The surface this nanobody covers on its target, an iron-sulfur cluster biosynthesis protein from Actinomycetes, is made up of one face of a helix, the neighboring strands and nearby loops. Small and large nonpolar side chains lie there among a few charged ones.

Target sequence: MLVLTPAAVEAVRAVTSAPNIPESAGLRIGSSGDGQGTLQLSAAEQPSEGDQVVEGEGARVFLEPRVADFLDNKTLDVQLDEQGTAHFLLLDQA

Starting nanobody: QVQLQESGGGLVQPGGSLRLSCAASGEYSPFFVDSWVRQAPGEGREWVSRITGREGTTYYADSVKGRFTIARDNVKNTLYLLMDSLKSDDTAVYYCARVLNVAGMPPINETWGQGTQVTVSS

In silico complex, binder last:
Amino acid sequence: MLVLTPAAVEAVRAVTSAPNIPESAGLRIGSSGDGQGTLQLSAAEQPSEGDQVVEGEGARVFLEPRVADFLDNKTLDVQLDEQGTAHFLLLDQA
Amino acid sequence: QVQLQESGGGLVQPGGSLRLSCAASGEYSPFFVDSWVRQAPGEGREWVSRITGREGTTYYADSVKGRFTIARDNVKNTLYLLMDSLKSDDTAVYYCARVLNVAGMPPINETWGQGTQVTVSS
């Protein structure tokens, strides 16, 4: 199952803290559909049909079925760049 | 709802000082980019200052560098702009703004305050 670092938990919580965002919202990780295995991030108000839901400490991540198995042994982390933009990263679990 | 509310504007003489505050509702996050932006009458908005990250890295427009200081109190979830050596050209409505930028996504949670008037006049 995908694991989130403490920093990733904070970042995912920030994604869902917008005005008018429902309590069911989370960060969705899916396939870009380009056929090259590229992942796509989006804010979603609820999980889509068949999504795996990873939840903890007020952070919710929705995994599209096509990518869920790939992410099962990964850790989601995050770093800020010099402009303050958040970059999510995947690491192997220990 | 998350909202931003500015305060602390007013009328000052050239060379004077003001402290603007921007109170945010909701939880603070180190991933928020907090900014001050100003707009003089009949002009476009001008970026003034930005603070990012857990350590509070600050950036300033050249027009205010050395005179203005951005700061924040994470416990109170409040952003400040300390303005010294004010000039007539600093007269504007000052807005605070908060945004989350995630690579590969459009800007999220972009929120603006209502603005507070600063008038520098002798």
């Amino acid at each position: 199952m995908l694991v989130l670092t403490p920093a990733a938990v904070e970042a995912v919580r920030a994604v869902t803290s917008a005005p008018n965002i429902p309590e069911s919202a989370g960060l969705r990780i899916g396939s870009s559909g380009d056929g090259q295995g590229t992942l796509q991030l989006s804010a979603a108000e609820q999980p889509s049909e068949g999504d795996q839901v990873v939840e903890g400490e007020g952070a919710r991540v929705f995994l599209e079925p096509r990518v869920a198995d790939f992410l099962d042994n990964k850790t989601l982390d995050v770093q800020l760049d010099e402009q303050g933009t958040a970059h999510f990263l995947l690491l192997d679990q220990a | 709802q998350v909202q931003l509310q500015e305060s602390g504007g007013g009328l000052v003489q050239p060379g004077g000082s003001l402290r603007l505050s921007c109170a945010a509702s909701g939880e603070y996050s180190p991933f928020f980019v907090d900014s001050w932006v100003r707009q003089a009458p009949g002009e476009g908005r001008e970026w003034v200052s930005r603070i990012t990250g857990r350590e509070g890295t600050t950036y300033y427009a050249d027009s205010v560098k050395g005179r203005f200081t951005i700061a924040r109190d994470n416990v109170k979830n409040t952003l400040y702009l300390l303005m010294d050596s004010l000039k007539s050209d600093d007269t504007a409505v000052y807005y605070c703004a908060r945004v989350l930028n995630v690579a590969g996504m459009p800007p999220i949670n972009e929120t603006w305050g209502q603005g507070t008037q600063v008038t520098v006049s002798s």

All structures and outcomes here are computed, not measured, with each effect judged by comparing modelled interfaces. Residues are numbered sequentially along each chain, not by an antibody scheme. Each mutant is made from and compared with the baseline, the best design so far.

## Mutant 1: S29Y

S29Y, in the binder's CDR1, is disfavored by the calculation. Ser29 only grazes Glu10 and Ala14 on the target helix, and with tyrosine the nanobody cannot be placed reliably. There may be too little room for a ring so close to the helix.

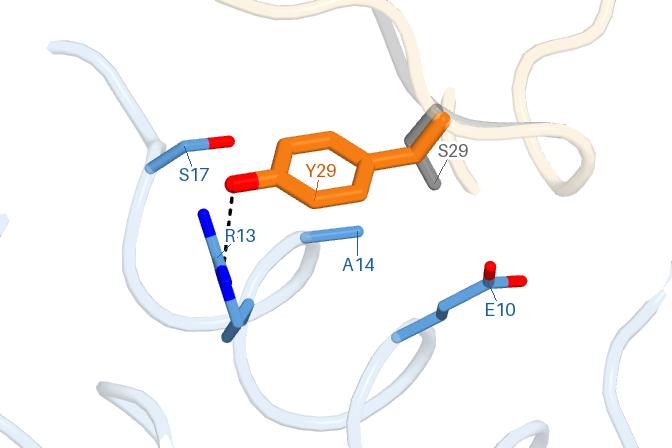
S29Y near target Glu10 and Ala14, with the old side chain gray, the new one orange and target residues blue. In every panel, a dashed line is a polar contact in that particular model; the discussion ignores those that don't recur across predictions.

## Mutant 2: N101G/M105L

The CDR3 pair N101G/M105L comes out behind in the prediction. In the baseline, Asn101 rests on target Thr85 and shares a backbone hydrogen bond with Ala86, while Met105 lies across target strand residues Leu27, Leu41, Ser42 and Ala43. The mutant has no dependable binding mode. Glycine may loosen the loop, or branched leucine may fit poorly, but the effects cannot be separated.

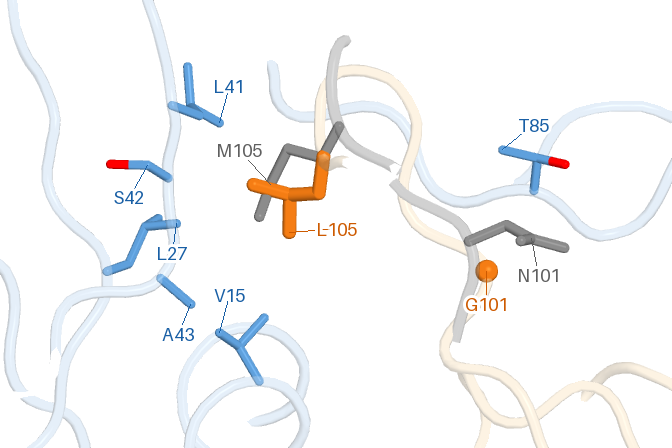
N101G/M105L with target Leu27, Leu41, Ser42, Ala43 and Thr85.

## Mutant 3: T52I

With T52I in CDR2, the nanobody is predicted to bind far more tightly, and this becomes the baseline. Both threonine and isoleucine sit against Gly84 in a target loop, so the contacts alone do not explain the gain. Glycine leaves its backbone exposed, and a larger nonpolar side chain may cover it better without the cost of burying a hydroxyl.

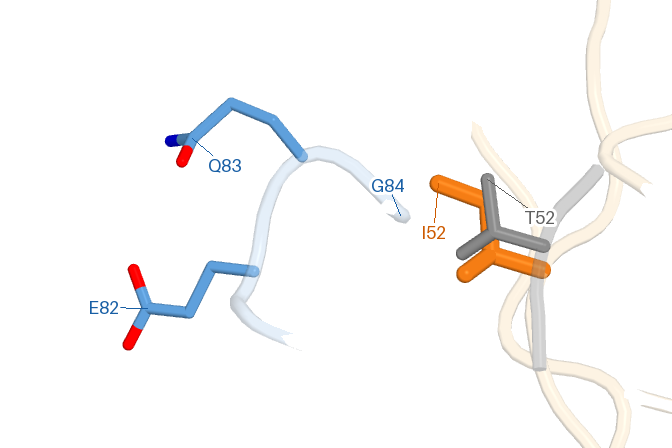
T52I beside target Glu82, Gln83 and Gly84.

## Mutant 4: M105V

M105V is predicted to be harmful. The binder's Met105 spans target Leu41, Ser42 and Ala43, whereas valine reaches only Leu41. This strand surface appears to suit a long, flexible side chain that can lie along it.

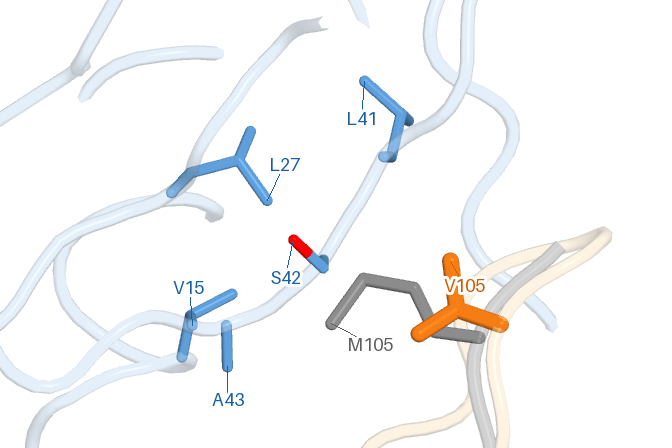
M105V near target Leu41, Ser42 and Ala43.

## Mutant 5: I52V/N101S

Combining I52V/N101S puts the mutant behind in the prediction. Val52 still meets target Gly84, and Ser101 keeps the contact with Thr85 and the backbone bond to Ala86. The binder's Arg50 even gains contacts with target Glu82 and Gln83, and its Tyr59 settles against Glu82. The contacts do not account for the loss, though either smaller side chain might fit less snugly.

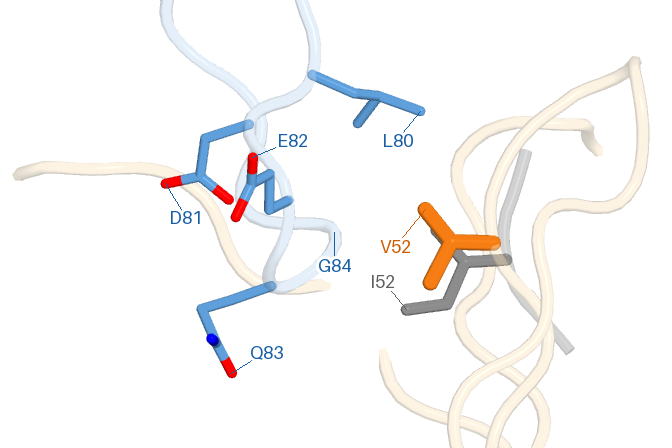
I52V beside the target stretch from Leu80 to Gly84.

## Mutant 6: P30M/M105Q

P30M/M105Q is strongly disfavored by the calculation. In the baseline, CDR1's Pro30 leans on target Glu10 and Met105 covers the strand around Leu41. No trustworthy arrangement emerges for the mutant. Losing proline may relax CDR1, and glutamine brings a polar amide to a largely nonpolar patch, so either edit could be responsible.

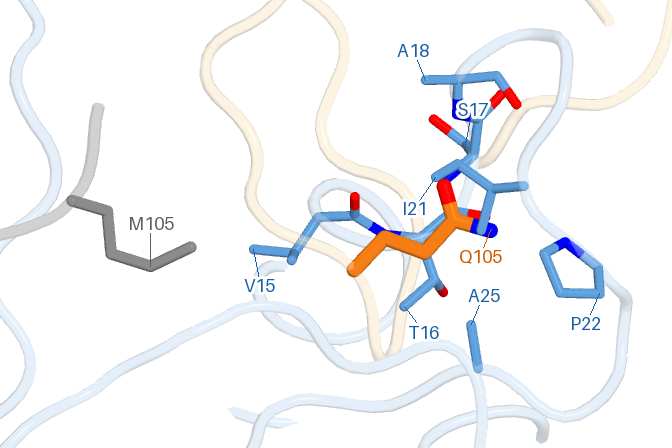
M105Q, with the mutant laid onto the earlier design's pose, near target Val15, Thr16, Ser17 and Ala18.

## Mutant 7: F31L/F32T

The CDR1 mutant F31L/F32T is predicted to bind far more weakly. Phe31 nestles between the target's helix (Ala7, Glu10, Ala11) and strand (Val78, Leu80), while Phe32 covers Ala14. Without these rings, the model is unsure where the nanobody sits. Small alanines probably leave a hollow that rewards bulk from the binder.

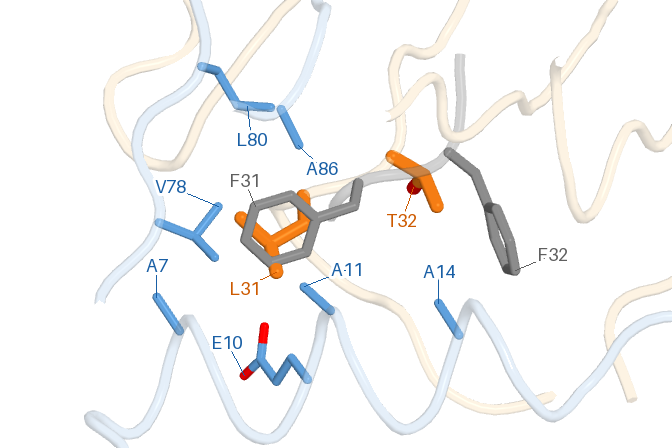
F31L/F32T among target Ala7, Ala11, Ala14, Val78 and Leu80.

## Mutant 8: F31V

F31V on its own comes out behind in the prediction. Valine retains target Ala11 and Leu80 but loses Ala7, Glu10 and Val78. Being hydrophobic seems insufficient here, since the short side chain covers only part of the site.

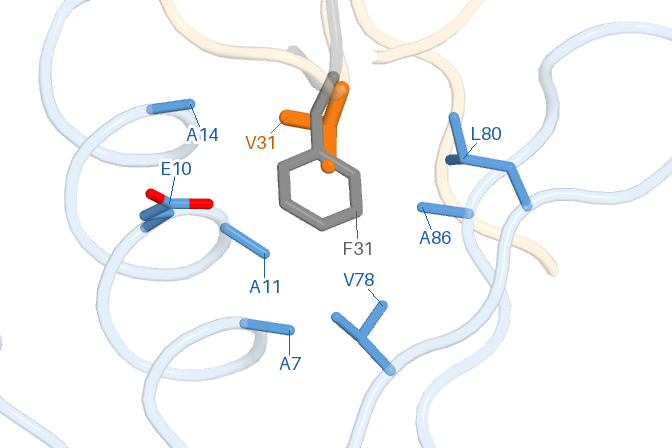
F31V with target Ala7, Glu10, Ala11, Val78 and Leu80.

## Mutant 9: E27D

E27D, in CDR1, is predicted to be harmful. Glu27 forms a salt bridge with Arg13 on the target helix, which aspartate hardly reaches. The charge is unchanged, so the likely cause is a side chain shorter by one methylene group.

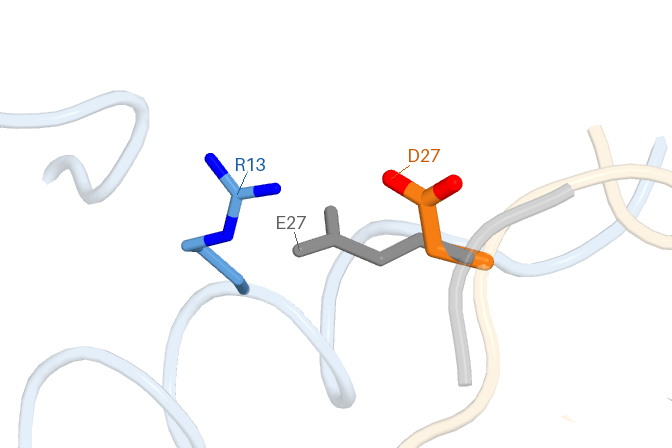
E27D opposite target Arg13.

## Mutant 10: I52T/A103Q

I52T/A103Q is disfavored by the calculation. Thr52 still touches target Gly84, and Gln103, like alanine, bonds through its backbone to target Ala86 and rests on His87. Unchanged contacts offer no explanation. Undoing the favorable T52I is a plausible cause, which leaves the effect of glutamine uncertain.

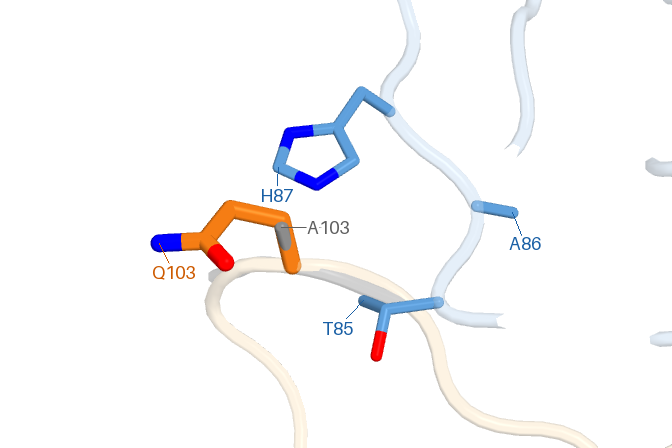
A103Q alongside target Thr85, Ala86 and His87.

## Mutant 11: Y59R

Y59R, in CDR2, comes out ahead in the prediction and joins Ile52 in the baseline. Tyr59 only brushes target Glu82, whereas arginine donates a hydrogen bond to its backbone. A long, positive side chain plausibly suits this acidic loop, although no salt bridge is modelled. Elsewhere, the binder's Asn109 gains a hydrogen bond to target Ser17, and Ile52 loses its contact with Gly84.

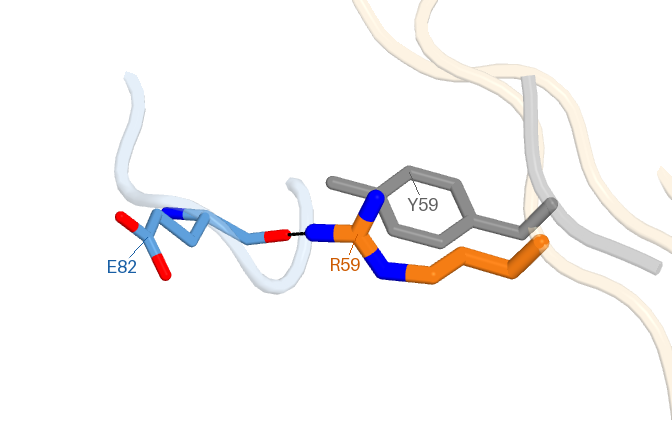
Y59R next to target Glu82.

## Mutant 12: F31L

F31L, now without an accompanying edit, is predicted to be very harmful. In this baseline Phe31 touches target Glu10, Ala11, Val78, Leu80 and Ala86, of which leucine keeps only Ala11 and Leu80. The hydrogen bonds from Arg59 to target Glu82 and from Asn109 to Ser17 also disappear, suggesting that the ring helps seat the whole nanobody.

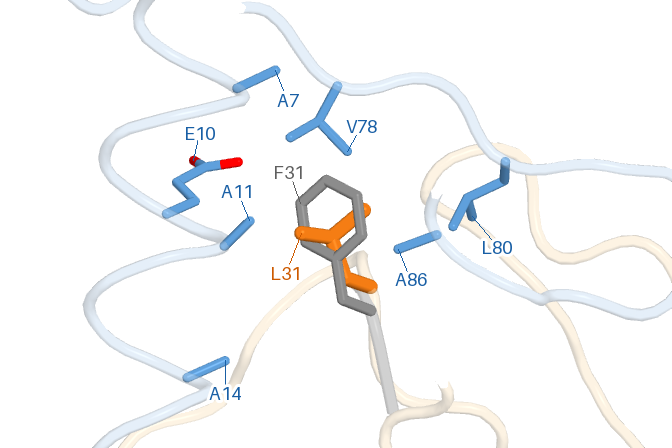
F31L among target Glu10, Ala11, Val78, Leu80 and Ala86.

## Mutant 13: F31R

With F31R, the mutant falls far behind in the prediction. The ring lodged between the target's helix and strands is gone, and no reliable complex is found. Arginine is large, but burying its charge among alanine, valine and leucine side chains is probably costly.

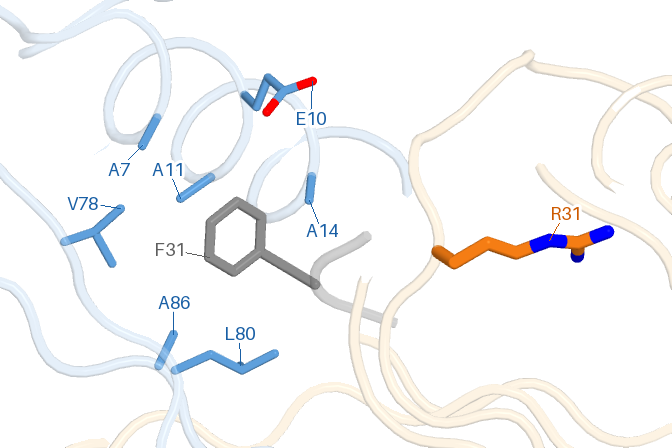
F31R, with the mutant laid onto the earlier design's pose, near target Ala11, Val78 and Leu80.

## Mutant 14: G53W

G53W, in CDR2, gives a nanobody predicted to bind more weakly. Gly53 lies just within reach of target Leu80, yet tryptophan finds no lasting partner. The binder's Ile52 and Arg54 gain contacts with target Gly84 and Leu80, respectively, while Arg59 loses its bond to Glu82 and Asn109 its bond to Ser17. The added bulk appears to shift the interface without contributing to it.

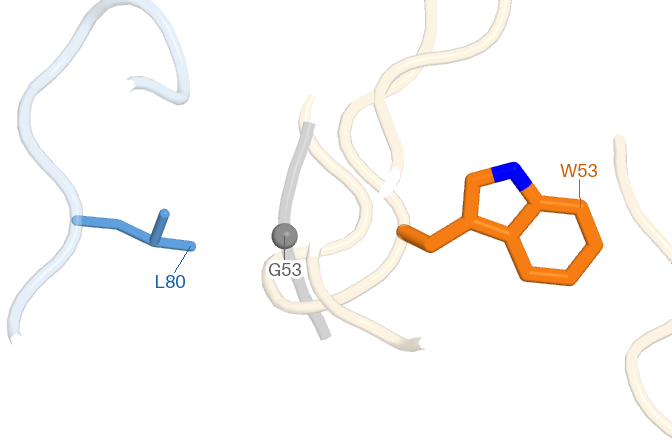
G53W near target Leu80.

## Mutant 15: F32L/V33L

F32L/V33L is predicted to be roughly harmless but no improvement, so the baseline stays. Leu32 gives up the ring's contact with target Ala14, and Leu33 skims Gln83 where valine lay on Gly84. The binder's Glu27 also loses its salt bridge to Arg13, Arg59 its bond to Glu82, and Asn109 its bond to Ser17. The contacts do not show why these losses cost so little.

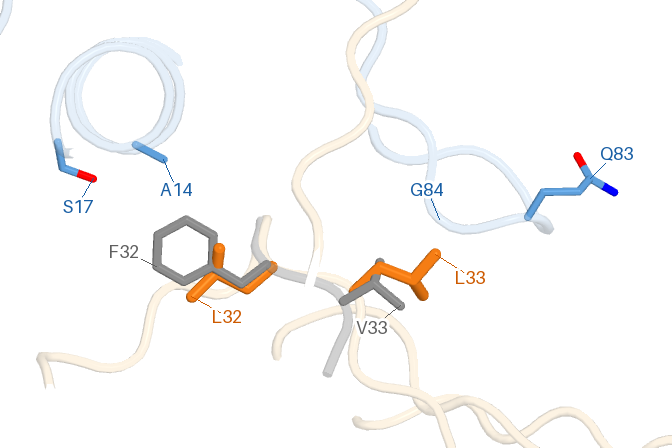
F32L/V33L with target Ala14, Ser17, Gln83 and Gly84.

## Mutant 16: I108L/N109P

The CDR3 pair I108L/N109P is favored by the calculation and is kept. Leu108 rests on target Val15, as isoleucine does. Pro109 trades asparagine's hydrogen bonds to target Ser17 and the Ala14 backbone, along with its Ala18 contact, for packing against Pro19. The binder's Met105 now also reaches Val15. Proline may stiffen the loop in a useful shape, but neither edit can be credited alone.

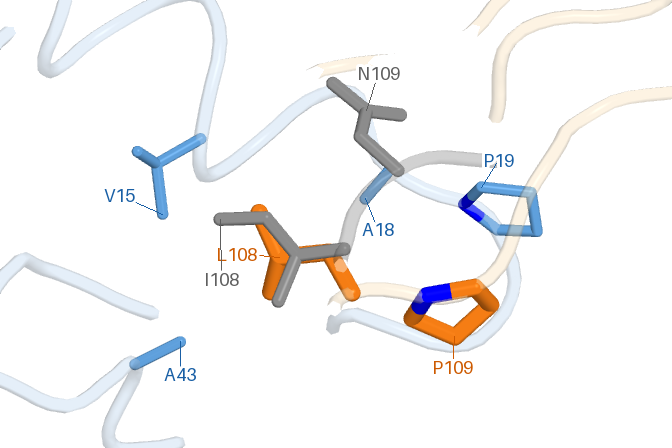
I108L/N109P, with the old binder laid onto the new pose, near target Val15, Ala18 and Pro19.

## The resulting design

The best design carries T52I/Y59R/I108L/N109P. It is predicted to bind far more tightly than the starting nanobody, and its interface is modelled with confidence.

Final sequence: QVQLQESGGGLVQPGGSLRLSCAASGEYSPFFVDSWVRQAPGEGREWVSRIIGREGTTRYADSVKGRFTIARDNVKNTLYLLMDSLKSDDTAVYYCARVLNVAGMPPLPETWGQGTQVTVSS

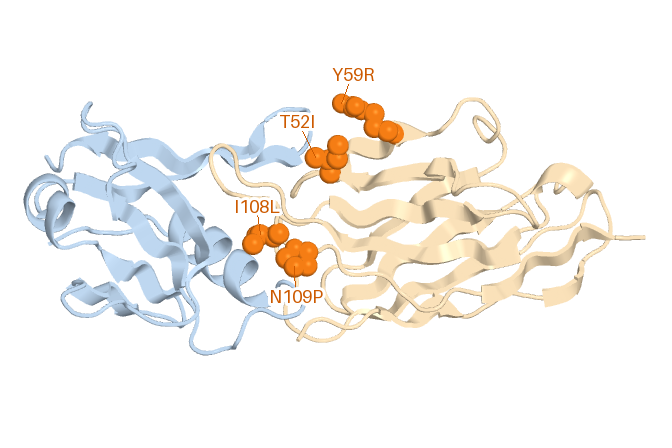
The whole final complex, with the target pale blue, the binder pale orange and side chains that differ from the start as orange spheres.

## What this target wants from a binder

The predictions favor nonpolar side chains with the shape and reach to cover the target's helix and strands. The clearest case is the binder's Phe31, whose ring outperforms valine, leucine and arginine between target Ala11, Val78 and Leu80. Long, flexible Met105 is preferred along target Leu41 to Ala43. Isoleucine is strongly favored over threonine at binder position 52, although its Gly84 contact is absent from the final model. Leu108 and Pro109 are favored as a pair against target Val15 and Pro19.

Among polar contacts, the calculation prefers the binder's Glu27 for reaching target Arg13 and its Arg59 for the Glu82 backbone. The final model also retains a salt bridge from Arg54 to target Glu10 and backbone bonds from Asn101 and Ala103 to Ala86, though no mutant isolates their worth.

The predictions argue against bulky rings at binder positions 29 and 53, shorter side chains at 27 and 105, and a smaller or positively charged one at 31. Positions 32 and 33 appear more forgiving, at least of a joint change to leucine.